# Designing an antibody Fv against a GNAT family N-acetyltransferase

One arginine stands out on the target, a GNAT family N-acetyltransferase: it lies in a loop and engages both CDR-H1 and CDR-H2 of the starting antibody Fv. All structures and outcomes described here are computational predictions, assessed where the proteins meet, and none is measured.

Target sequence: MSLRADRPARRGDPVTDDDVEIVRDDEASRYRLLLGGGQAGFAKFRASPGRIIFTHTVVDPAFEGRGLGSMLARFVVEDAVRRGERIVPRCPFIAAWLRKHPGYEESIDWPGGQPATA

Starting design: VH: EVQLVQSGAEVKKPGESLKISCKGSGYTFTDYVIGWVRQMPGKGLEWMGDIDPEYSVITYSEKFKVQVTISADKSISTAYLQWSSLKASDTAMYYCARMRLNPLSPDYGGLDYWGQGTLVTVSS VL: DIVMTQTPLSLSVTPGQPASISCRSSQSLQVLNIYNYLHWYLQKPGQSPQLLIYKASNRFSGVPDRFSGSGSGTDFTLKISRVEAEDVGVYYCSQDYSTHETFGQGTKVEIK

Backbone model:
Amino acid sequence: MSLRADRPARRGDPVTDDDVEIVRDDEASRYRLLLGGGQAGFAKFRASPGRIIFTHTVVDPAFEGRGLGSMLARFVVEDAVRRGERIVPRCPFIAAWLRKHPGYEESIDWPGGQPATA
Amino acid sequence: EVQLVQSGAEVKKPGESLKISCKGSGYTFTDYVIGWVRQMPGKGLEWMGDIDPEYSVITYSEKFKVQVTISADKSISTAYLQWSSLKASDTAMYYCARMRLNPLSPDYGGLDYWGQGTLVTVSS
Amino acid sequence: DIVMTQTPLSLSVTPGQPASISCRSSQSLQVLNIYNYLHWYLQKPGQSPQLLIYKASNRFSGVPDRFSGSGSGTDFTLKISRVEAEDVGVYYCSQDYSTHETFGQGTKVEIK
């Protein structure tokens, strides 16, 4: 990942895909995807100690096709791993993302016990 | 046909324990959140909490979190609401309800199917 | 918790006439400027509540088209274009925008 891809958005920066910010909101049980400070998507979850269940992932249709869904999925998976939470991907989008990105198997509890397939 | 069938009416005394049930049928029980709603006599609806029955992930209303225990037994498609020590102020109708989900779309929200209610009467 | 305030609390309607119920939330229930996590229920006398409208404006399956919902953010309205005898009961709005769901106080609708 380039250094620019990791740089947080700042006031006054040009509005680009680099202005993506993802914030976990525990009161609403959502990771919020922000683009230029505006809501562009979310990942809804239910959490308990040591476990997070991702139920729904939505990207605003106005922003589809810009890779925002993959950025959101990567962030929430990495954040859950960082927090020591086991991931239950009920959400089809995050489940599909995990199947395409190996390396998280030890942190996943697949719904119905189904392993990822190629 | 989706159904939520609750256990029958209860007449109890203060200090007694109680566990009421809500059995789901006609759908995959473990795919849906089950909520509990209280209605005191002559009063409105109050959300008490809910449970994801596959993983027993529970959310409580602040008002009820120390008063009741929500649980589920997924092997028999049943959710429970439980008191360790009933008070007269627990006299109410208690409903279970299923959260509206569509597992193939981002569309969710609202309580789409409701049990018939369990009347709990607590009197000395 | 998000407070849901309904007005009026009681409504007496001549059969065949329209009815309108307001619901106001203490915080915005809107996500992505698209989705409003506000729902409407009817509890007919002696019955369990039933879902009428979900996410502000979507009629639930089997609900007659004389029921419609509108509004966004903090202000929502349920309309019944022509009240029928079977529409009597208590109407509740609710939110599940936050983790802790809440209901309005209810609006009792009666036929006059």
């Amino acid at each position: 990942m380039s250094l620019r891809a990791d740089r947080p958005a700042r006031r006054g920066d040009p509005v680009t895909d680099d202005d993506v910010e993802i914030v976990r909101d525990d009161e609403a049980s959502r990771y919020r995807l922000l683009l230029g400070g505006g809501q562009a998507g979310f990942a809804k979850f239910r959490a308990s100690p040591g476990r997070i269940i991702f139920t729904h992932t939505v990207v605003d249709p106005a922003f589809e096709g810009r890779g925002l869904g993959s950025m959101l999925a990567r962030f929430v998976v990495e954040d859950a791993v960082r927090r020591g939470e086991r991931i239950v991907p009920r959400c089809p989008f995050i489940a599909a993302w995990l199947r395409k990105h190996p390396g998280y198997e030890e942190s996943i509890d697949w719904p119905g016990g189904q392993p990822a397939t190629a | 046909e989706v159904q939520l069938v609750q256990s029958g009416a209860e007449v109890k005394k203060p200090g007694e324990s109680l566990k009421i049930s809500c059995k789901g049928s006609g759908y995959t029980f473990t795919d849906y959140v089950i909520g509990w709603v209280r209605q005191m006599p002559g009063k409105g609806l109050e959300w008490m909490g809910d449970i994801d029955p596959e993983y027993s992930v529970i959310t409580y209303s602040e008002k009820f979190k120390v008063q009741v225990t929500i649980s589920a037994d997924k092997s028999i498609s049943t959710a429970y609401l439980q008191w360790s020590s009933l008070k007269a102020s627990d006299t109410a109708m208690y409903y279970c309800a299923r959260m509206r989900l569509n597992p193939l779309s981002p569309d969710y929200g609202g309580l789409d199917y409701w049990g018939q209610g369990t009347l709990v009467t607590v009197s000395s | 918790d998000i407070v849901m305030t309904q007005t009026p609390l009681s409504l007496s309607v001549t059969p065949g006439q329209p009815a309108s119920i307001s619901c106001r939330s203490s915080q915005s229930l809107q996500v992505l400027n698209i989705y409003n996590y506000l729902h409407w229920y009817l509890q007919k006398p002696g019955q369990s509540p039933q879902l009428l409208i979900y996410k502000a404006s979507n009629r639930f399956s089997g609900v007659p088209d004389r029921f419609s919902g509108s509004g966004s953010g903090t202000d929502f309205t349920l309309k019944i274009s022509r009240v029928e005898a079977e529409d009597v009961g208590v109407y509740y709005c609710s939110q599940d925008y936050s983790t802790h769901e809440t209901f309005g106080q209810g609006t009792k609708v009666e036929i006059k």

Binder residues carry H: or L: for the heavy or light chain, and target residues have no prefix. Numbering is sequential along each chain.

That arginine, R90, forms salt bridges with H:D31 and H:D52, while R46 pairs with H:D50. CDR-H3 rests against K44 and H56, CDR-L1 covers the strand from Q39 to F42, and CDR-L3 hydrogen-bonds to the stretch from E27 to R32. Each variant is built on the current lead, initially the starting design.

## 1. L:V31Y

L:V31Y enlarges a CDR-L1 valine that rests on F42. Per the model, binding moves sharply downward. The tyrosine lies against Q39, G41 and F42 and hydrogen-bonds to Q39 and the G41 backbone. These added contacts do not explain the loss.

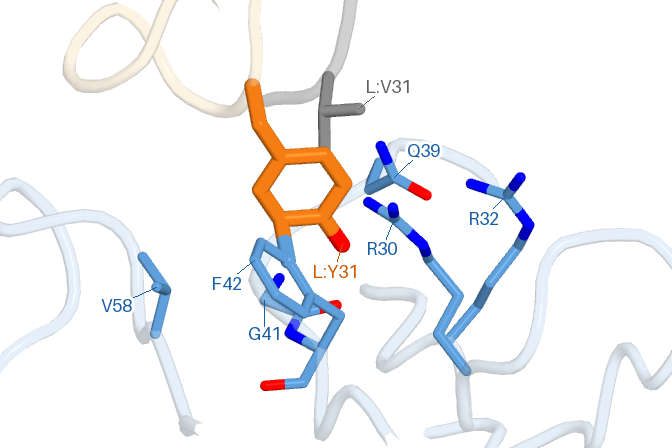
L:V31Y near Q39, G41 and F42, with the old side chain gray, the new one orange and target residues blue. Each close-up shows one of several predicted models, with close polar atoms joined by dashes; the text goes by what most predictions agree on, which may be fewer bonds.

## 2. H:Y108D, L:V31I and L:L32G

In CDR-H3, H:Y108 touches K44 and H56. L:V31 meets F42, and L:L32 spans Q39 to F42, V58 and D60. Against the current lead, replacing all three loses on predicted binding. The aspartate hydrogen-bonds to H56 and the isoleucine spreads to Q39, G41 and V58, but the glycine only grazes D60. Lost leucine packing is a plausible cause, though it is not isolated.

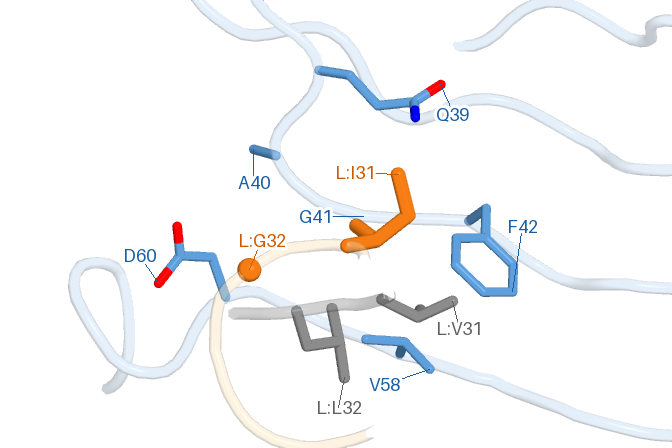
L:L32G and L:V31I near Q39, F42, V58 and D60, with the old binder laid onto the new pose.

## 3. H:D50E, H:Y108R and L:I34L

These changes alter the H:D50 salt bridge to R46, the H:Y108 ring beside K44 and H56, and L:I34, which brushes D60 and P61. Bearing them, the binder is predicted to bind much less strongly. No reliable pose emerges. The longer acid may misalign the bridge, or K44 may repel the new arginine.

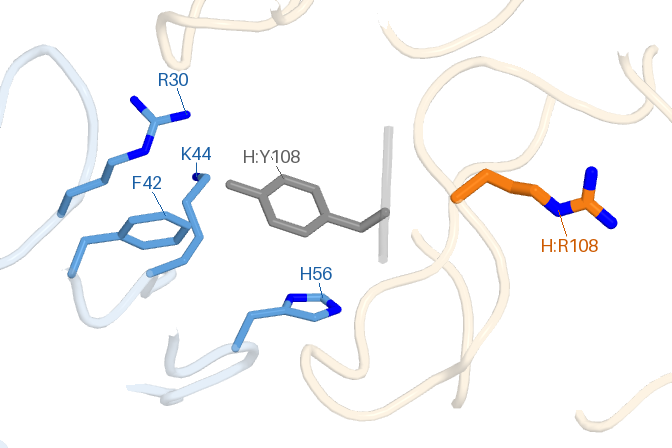
H:Y108R near K44 and H56, with the variant laid onto the earlier pose.

## 4. L:Y35F, L:Y37R and L:T99I

L:Y35 leans on V58, L:Y37 skims R30 and F42, and L:T99 in CDR-L3 hydrogen-bonds to S29 and the E27 backbone. Changing them together produces much looser predicted binding, and the binder's placement becomes uncertain. Isoleucine lacks threonine's hydrogen-bonding hydroxyl, and arginine brings like charge toward R30; either could contribute.

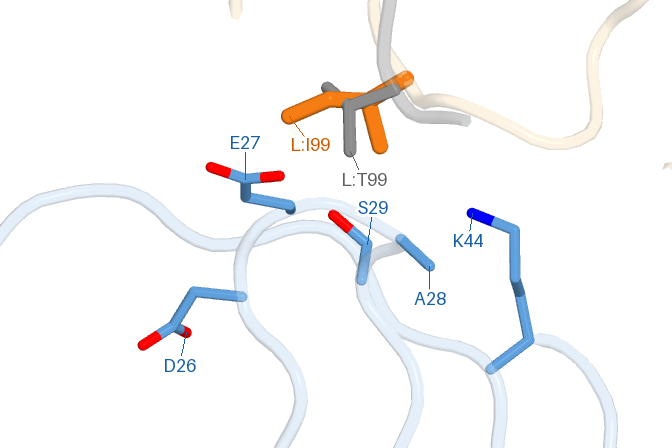
L:T99I near E27, A28 and S29, with the variant laid onto the earlier pose.

## 5. H:D52L and H:P103V

H:D52 in CDR-H2 pairs with R90 and touches I53, while H:P103 in CDR-H3 just reaches P92. With leucine and valine in their places, modelled binding gets much worse. The new contacts cannot be assigned, but depriving R90 of a charge partner is a likely cost.

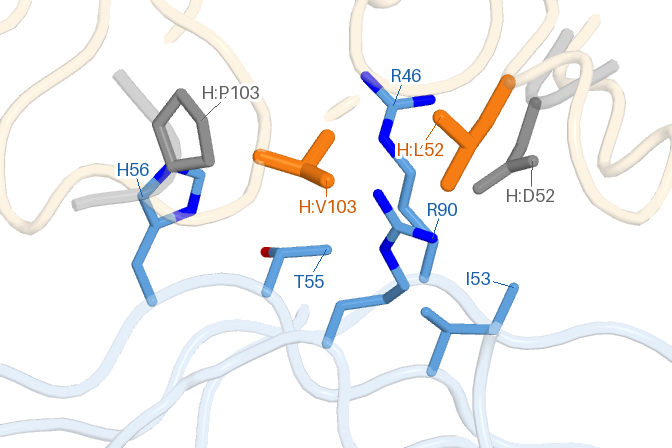
H:D52L and H:P103V near I53, H56 and R90.

## 6. L:H100Q

L:H100Q replaces a CDR-L3 histidine that has no persistent contact with the target. The variant is predicted to bind more strongly, and it becomes the current lead. Glutamine makes no steady contact either, so the benefit may be indirect, perhaps through the shape of the loop.

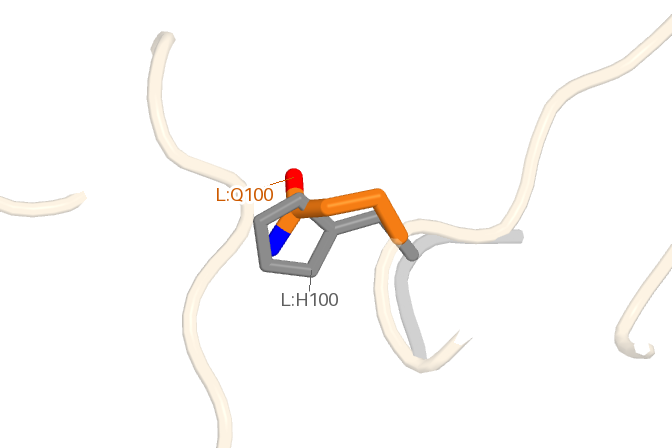
L:H100Q, with no target residue close enough to draw.

## 7. H:V33R and H:E54A

H:V33 in CDR-H1 sits against R46, and H:E54 in CDR-H2 lightly touches R90. After both changes, computed binding moves far downward relative to the current lead, with no dependable pose. A bulky cation beside R46 could crowd and repel it, although the lost glutamate may also matter.

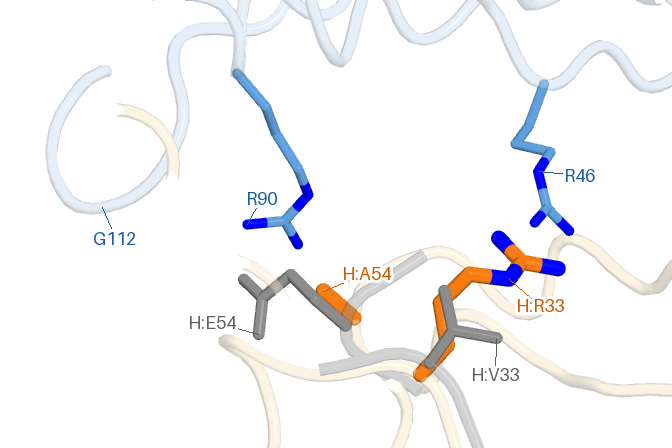
H:V33R and H:E54A near R46, R90 and G112.

## 8. H:P106S

H:P106S removes a CDR-H3 proline that lies against V58. Against the current lead, it is expected to lose heavily on binding. The serine finds no lasting partner, and H:Y108 gives up its R30 hydrogen bond and K44 packing. In this sequence, removing proline's constraint may let the loop shift without adequate compensation.

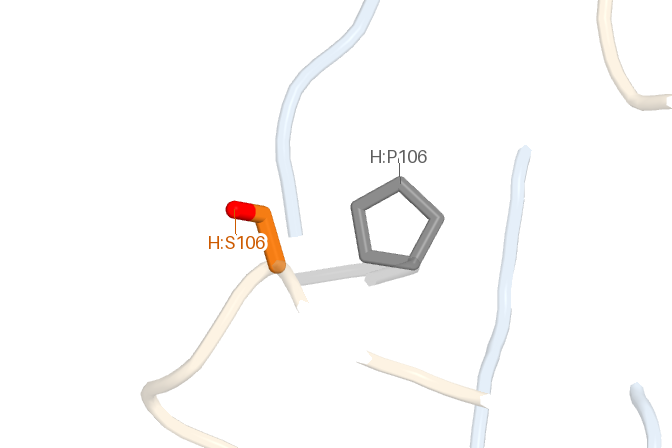
H:P106S, with the old binder laid onto the new pose and no target residue close enough to draw.

## 9. H:L104I, L:V31L and L:L32K

H:L104 grazes P92 from CDR-H3, L:V31 touches F42, and L:L32 covers Q39 to F42 and V58. Carrying these three substitutions, the binder is expected to bind far less strongly. It cannot be placed with confidence. A charged lysine may suit the largely nonpolar patch poorly, though the other changes could share responsibility.

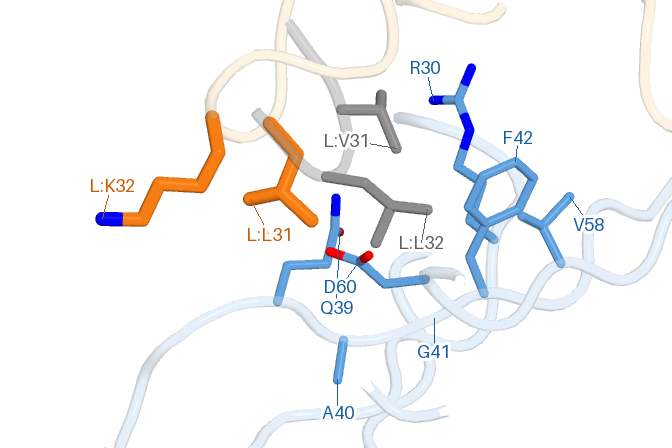
L:L32K and L:V31L near Q39, F42 and V58, with the variant laid onto the earlier pose.

## 10. H:Y55V and L:Y97V

H:Y55 in CDR-H2 lies across R51, I53, V88 and R90. L:Y97 in CDR-L3 hydrogen-bonds to R32 and, through its backbone, to R30. Valine at both positions produces much looser modelled binding and leaves the pose unresolved. Short and lacking a hydroxyl, valine probably cannot match tyrosine's reach at one or both sites.

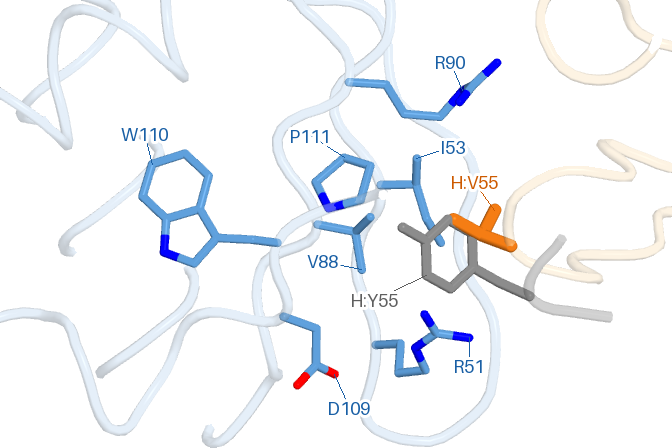
H:Y55V near R51, I53, V88 and R90.

## 11. H:D31S, H:S105T and H:P106S

In the current lead, H:D31 only brushes R90, H:S105 scarcely reaches H56, and H:P106 rests on V58. With these changes, predicted binding gets better, and all three are carried forward.

H:S31 remains marginal to R90. H:T105 and H:S106 both hydrogen-bond to H56 through their backbones, and the H:S106 hydroxyl bonds to H56 and the T55 backbone. Since H:P106S alone is strongly unfavorable, one or both companion changes probably help the loop adopt this arrangement.

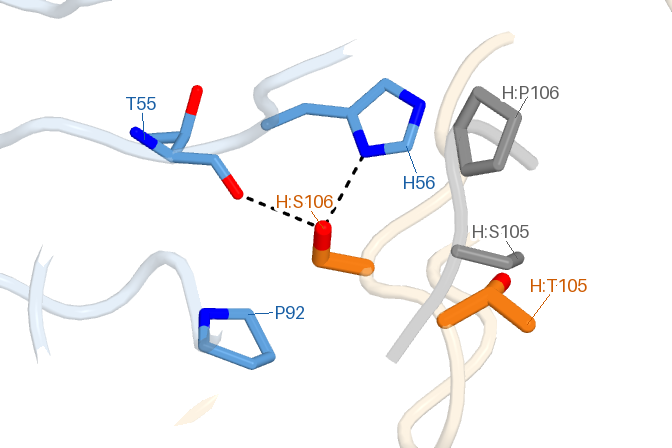
H:P106S and H:S105T near T55, H56 and P92, with the old binder laid onto the new pose.

## 12. H:T30E and H:S106D

H:T30 in CDR-H1 bonds to R90 through its backbone, while H:S106 bonds to T55 and H56. The variant with acids at both positions is predicted to bind much less strongly.

H:E30 keeps the backbone bond, H:D106 contacts H56, P92 and the T57 backbone, and H:E54 gains a salt bridge to R90. However, H:T105, H:Y108 and L:T99 lose hydrogen bonds to H56, R30 and E27, respectively. The wider rearrangement may outweigh the local gains.

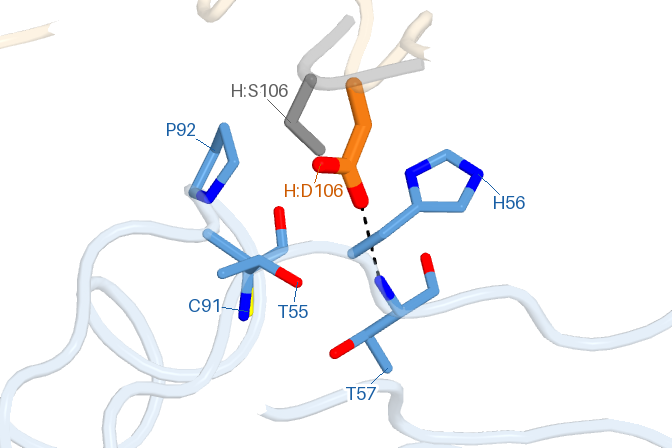
H:S106D near T55, H56, T57 and P92.

## 13. H:Y108V

H:Y108V shortens a side chain that hydrogen-bonds to R30 and lies against K44 and H56. Per the model, binding moves neither clearly up nor down, so the current lead keeps its tyrosine. Valine hardly reaches K44, and H:T105 and H:S106 lose their H56 bonds. New packing between H:D107 and H56 may partly compensate.

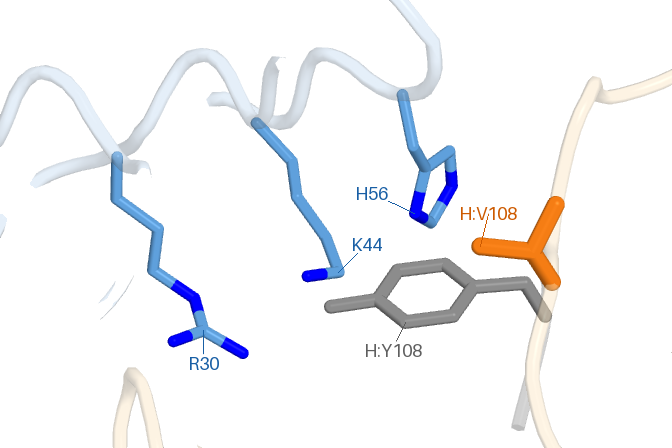
H:Y108V near R30, K44 and H56.

## 14. H:G109Y and L:I34R

H:G109 in CDR-H3 has no stable target contact, and L:I34 in CDR-L1 skims P61. Against the current lead, this pair of changes wins on modelled binding, and both are kept.

The tyrosine makes no lasting contact, and the arginine still only skims P61. Elsewhere, H:D107 gains a salt bridge to K44, H:S106 switches from the T55 backbone to that of R90, and H:T105 trades its H56 hydrogen bond for packing. The benefit may come from reshaping CDR-H3, but neither change can be credited alone.

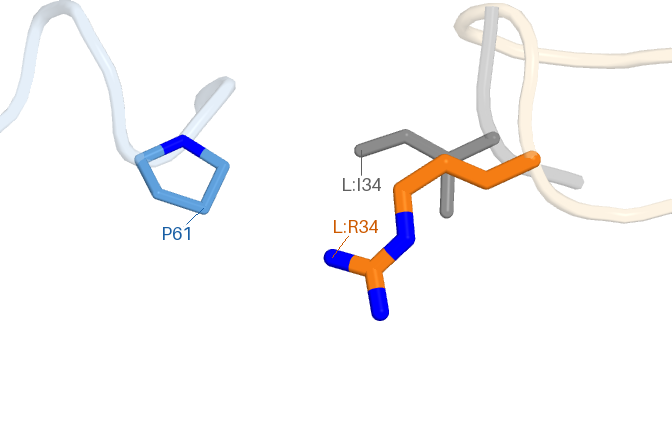
L:I34R near P61.

## 15. H:Y55D, H:T105N and H:D107Q

H:Y55 covers R51, I53 and V88, H:T105 touches H56, and H:D107 engages K44 and H56. With all three replaced, the binder is predicted to bind much less strongly, and no trustworthy pose is found. Plausible causes include charge placed against nonpolar I53 and V88, and glutamine's inability to form a salt bridge with K44.

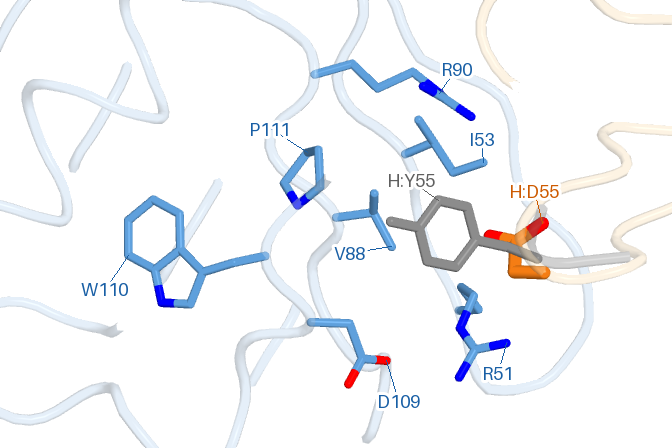
H:Y55D near R51, I53 and V88, with the variant laid onto the earlier pose.

## 16. H:S106D

H:S106D, now on its own, replaces the hydroxyl that bonds to the R90 backbone. Compared with the current lead, it produces far looser computed binding. The new geometry is uncertain. Both variants with aspartate here fare badly, suggesting that its charge or extra bulk fits poorly near the target backbone.

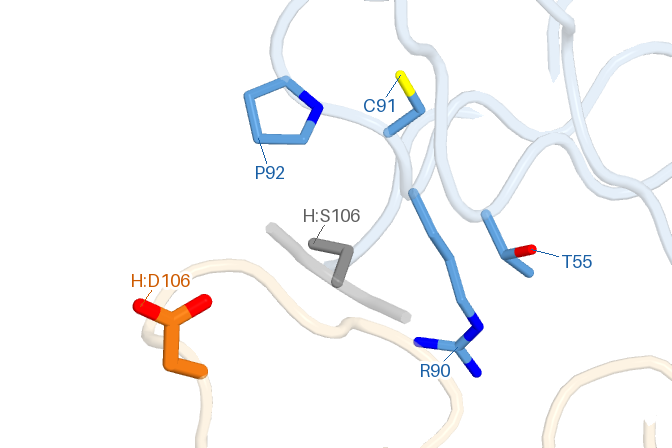
H:S106D near T55, R90, C91 and P92, with the variant laid onto the earlier pose.

## 17. L:L32H

L:L32H exchanges the leucine lying over Q39 to F42 and V58 for a polar ring. Predicted binding gets much worse, and the binder has no well-defined placement. Together with the glycine and lysine variants, this suggests that the patch favors a substantial aliphatic side chain.

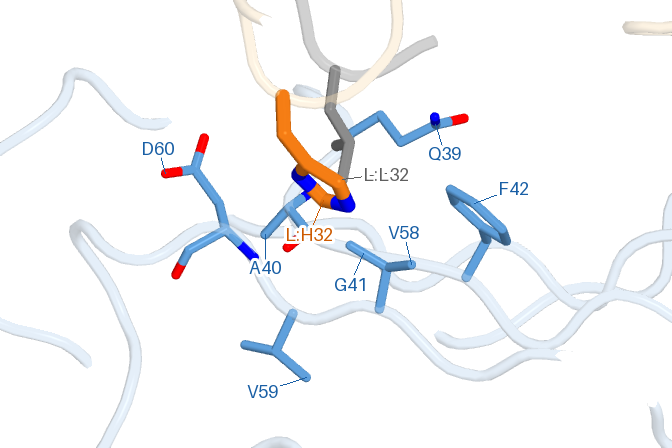
L:L32H near Q39, A40, G41, F42 and V58.

## The final design and what the target favors

The best design is variant 14, which carries H:D31S, H:S105T, H:P106S, H:G109Y, L:I34R and L:H100Q. It is predicted to bind far better than the starting design, with a confidently modelled interface.

Final design: VH: EVQLVQSGAEVKKPGESLKISCKGSGYTFTSYVIGWVRQMPGKGLEWMGDIDPEYSVITYSEKFKVQVTISADKSISTAYLQWSSLKASDTAMYYCARMRLNPLTSDYYGLDYWGQGTLVTVSS VL: DIVMTQTPLSLSVTPGQPASISCRSSQSLQVLNRYNYLHWYLQKPGQSPQLLIYKASNRFSGVPDRFSGSGSGTDFTLKISRVEAEDVGVYYCSQDYSTQETFGQGTKVEIK

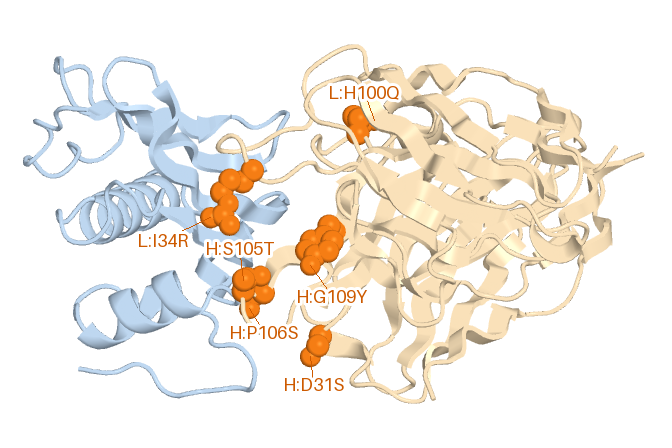
The final complex, with the target pale blue, the binder pale orange and side chains that differ from the start as orange spheres.

The predictions favor acids facing the target's basic residues: H:D50 at R46, H:D52 at R90 and H:D107 at K44. They favor aliphatic side chains at L:V31 and L:L32 over the F42 patch, and retain H:V33 and H:V57 against R46. The ring of H:Y55 covers R51, I53 and V88, while L:Y97 and L:T99 supply hydrogen bonds from E27 to R32. Apart from L:V31 and L:L32, these preferences rest on contacts or combined changes.

In CDR-H3, the predictions favor small hydroxyl side chains at H:T105 and H:S106, introduced together with H:S31, whereas H:Y108 tolerates valine in the background tested. Positions with little direct contact also merit attention, since changes there can improve predicted binding. The predictions argue against tyrosine in place of L:V31, polar replacements for L:L32 and aspartate in place of H:S106, and, more tentatively, against new positive charge beside R30, K44 or R46.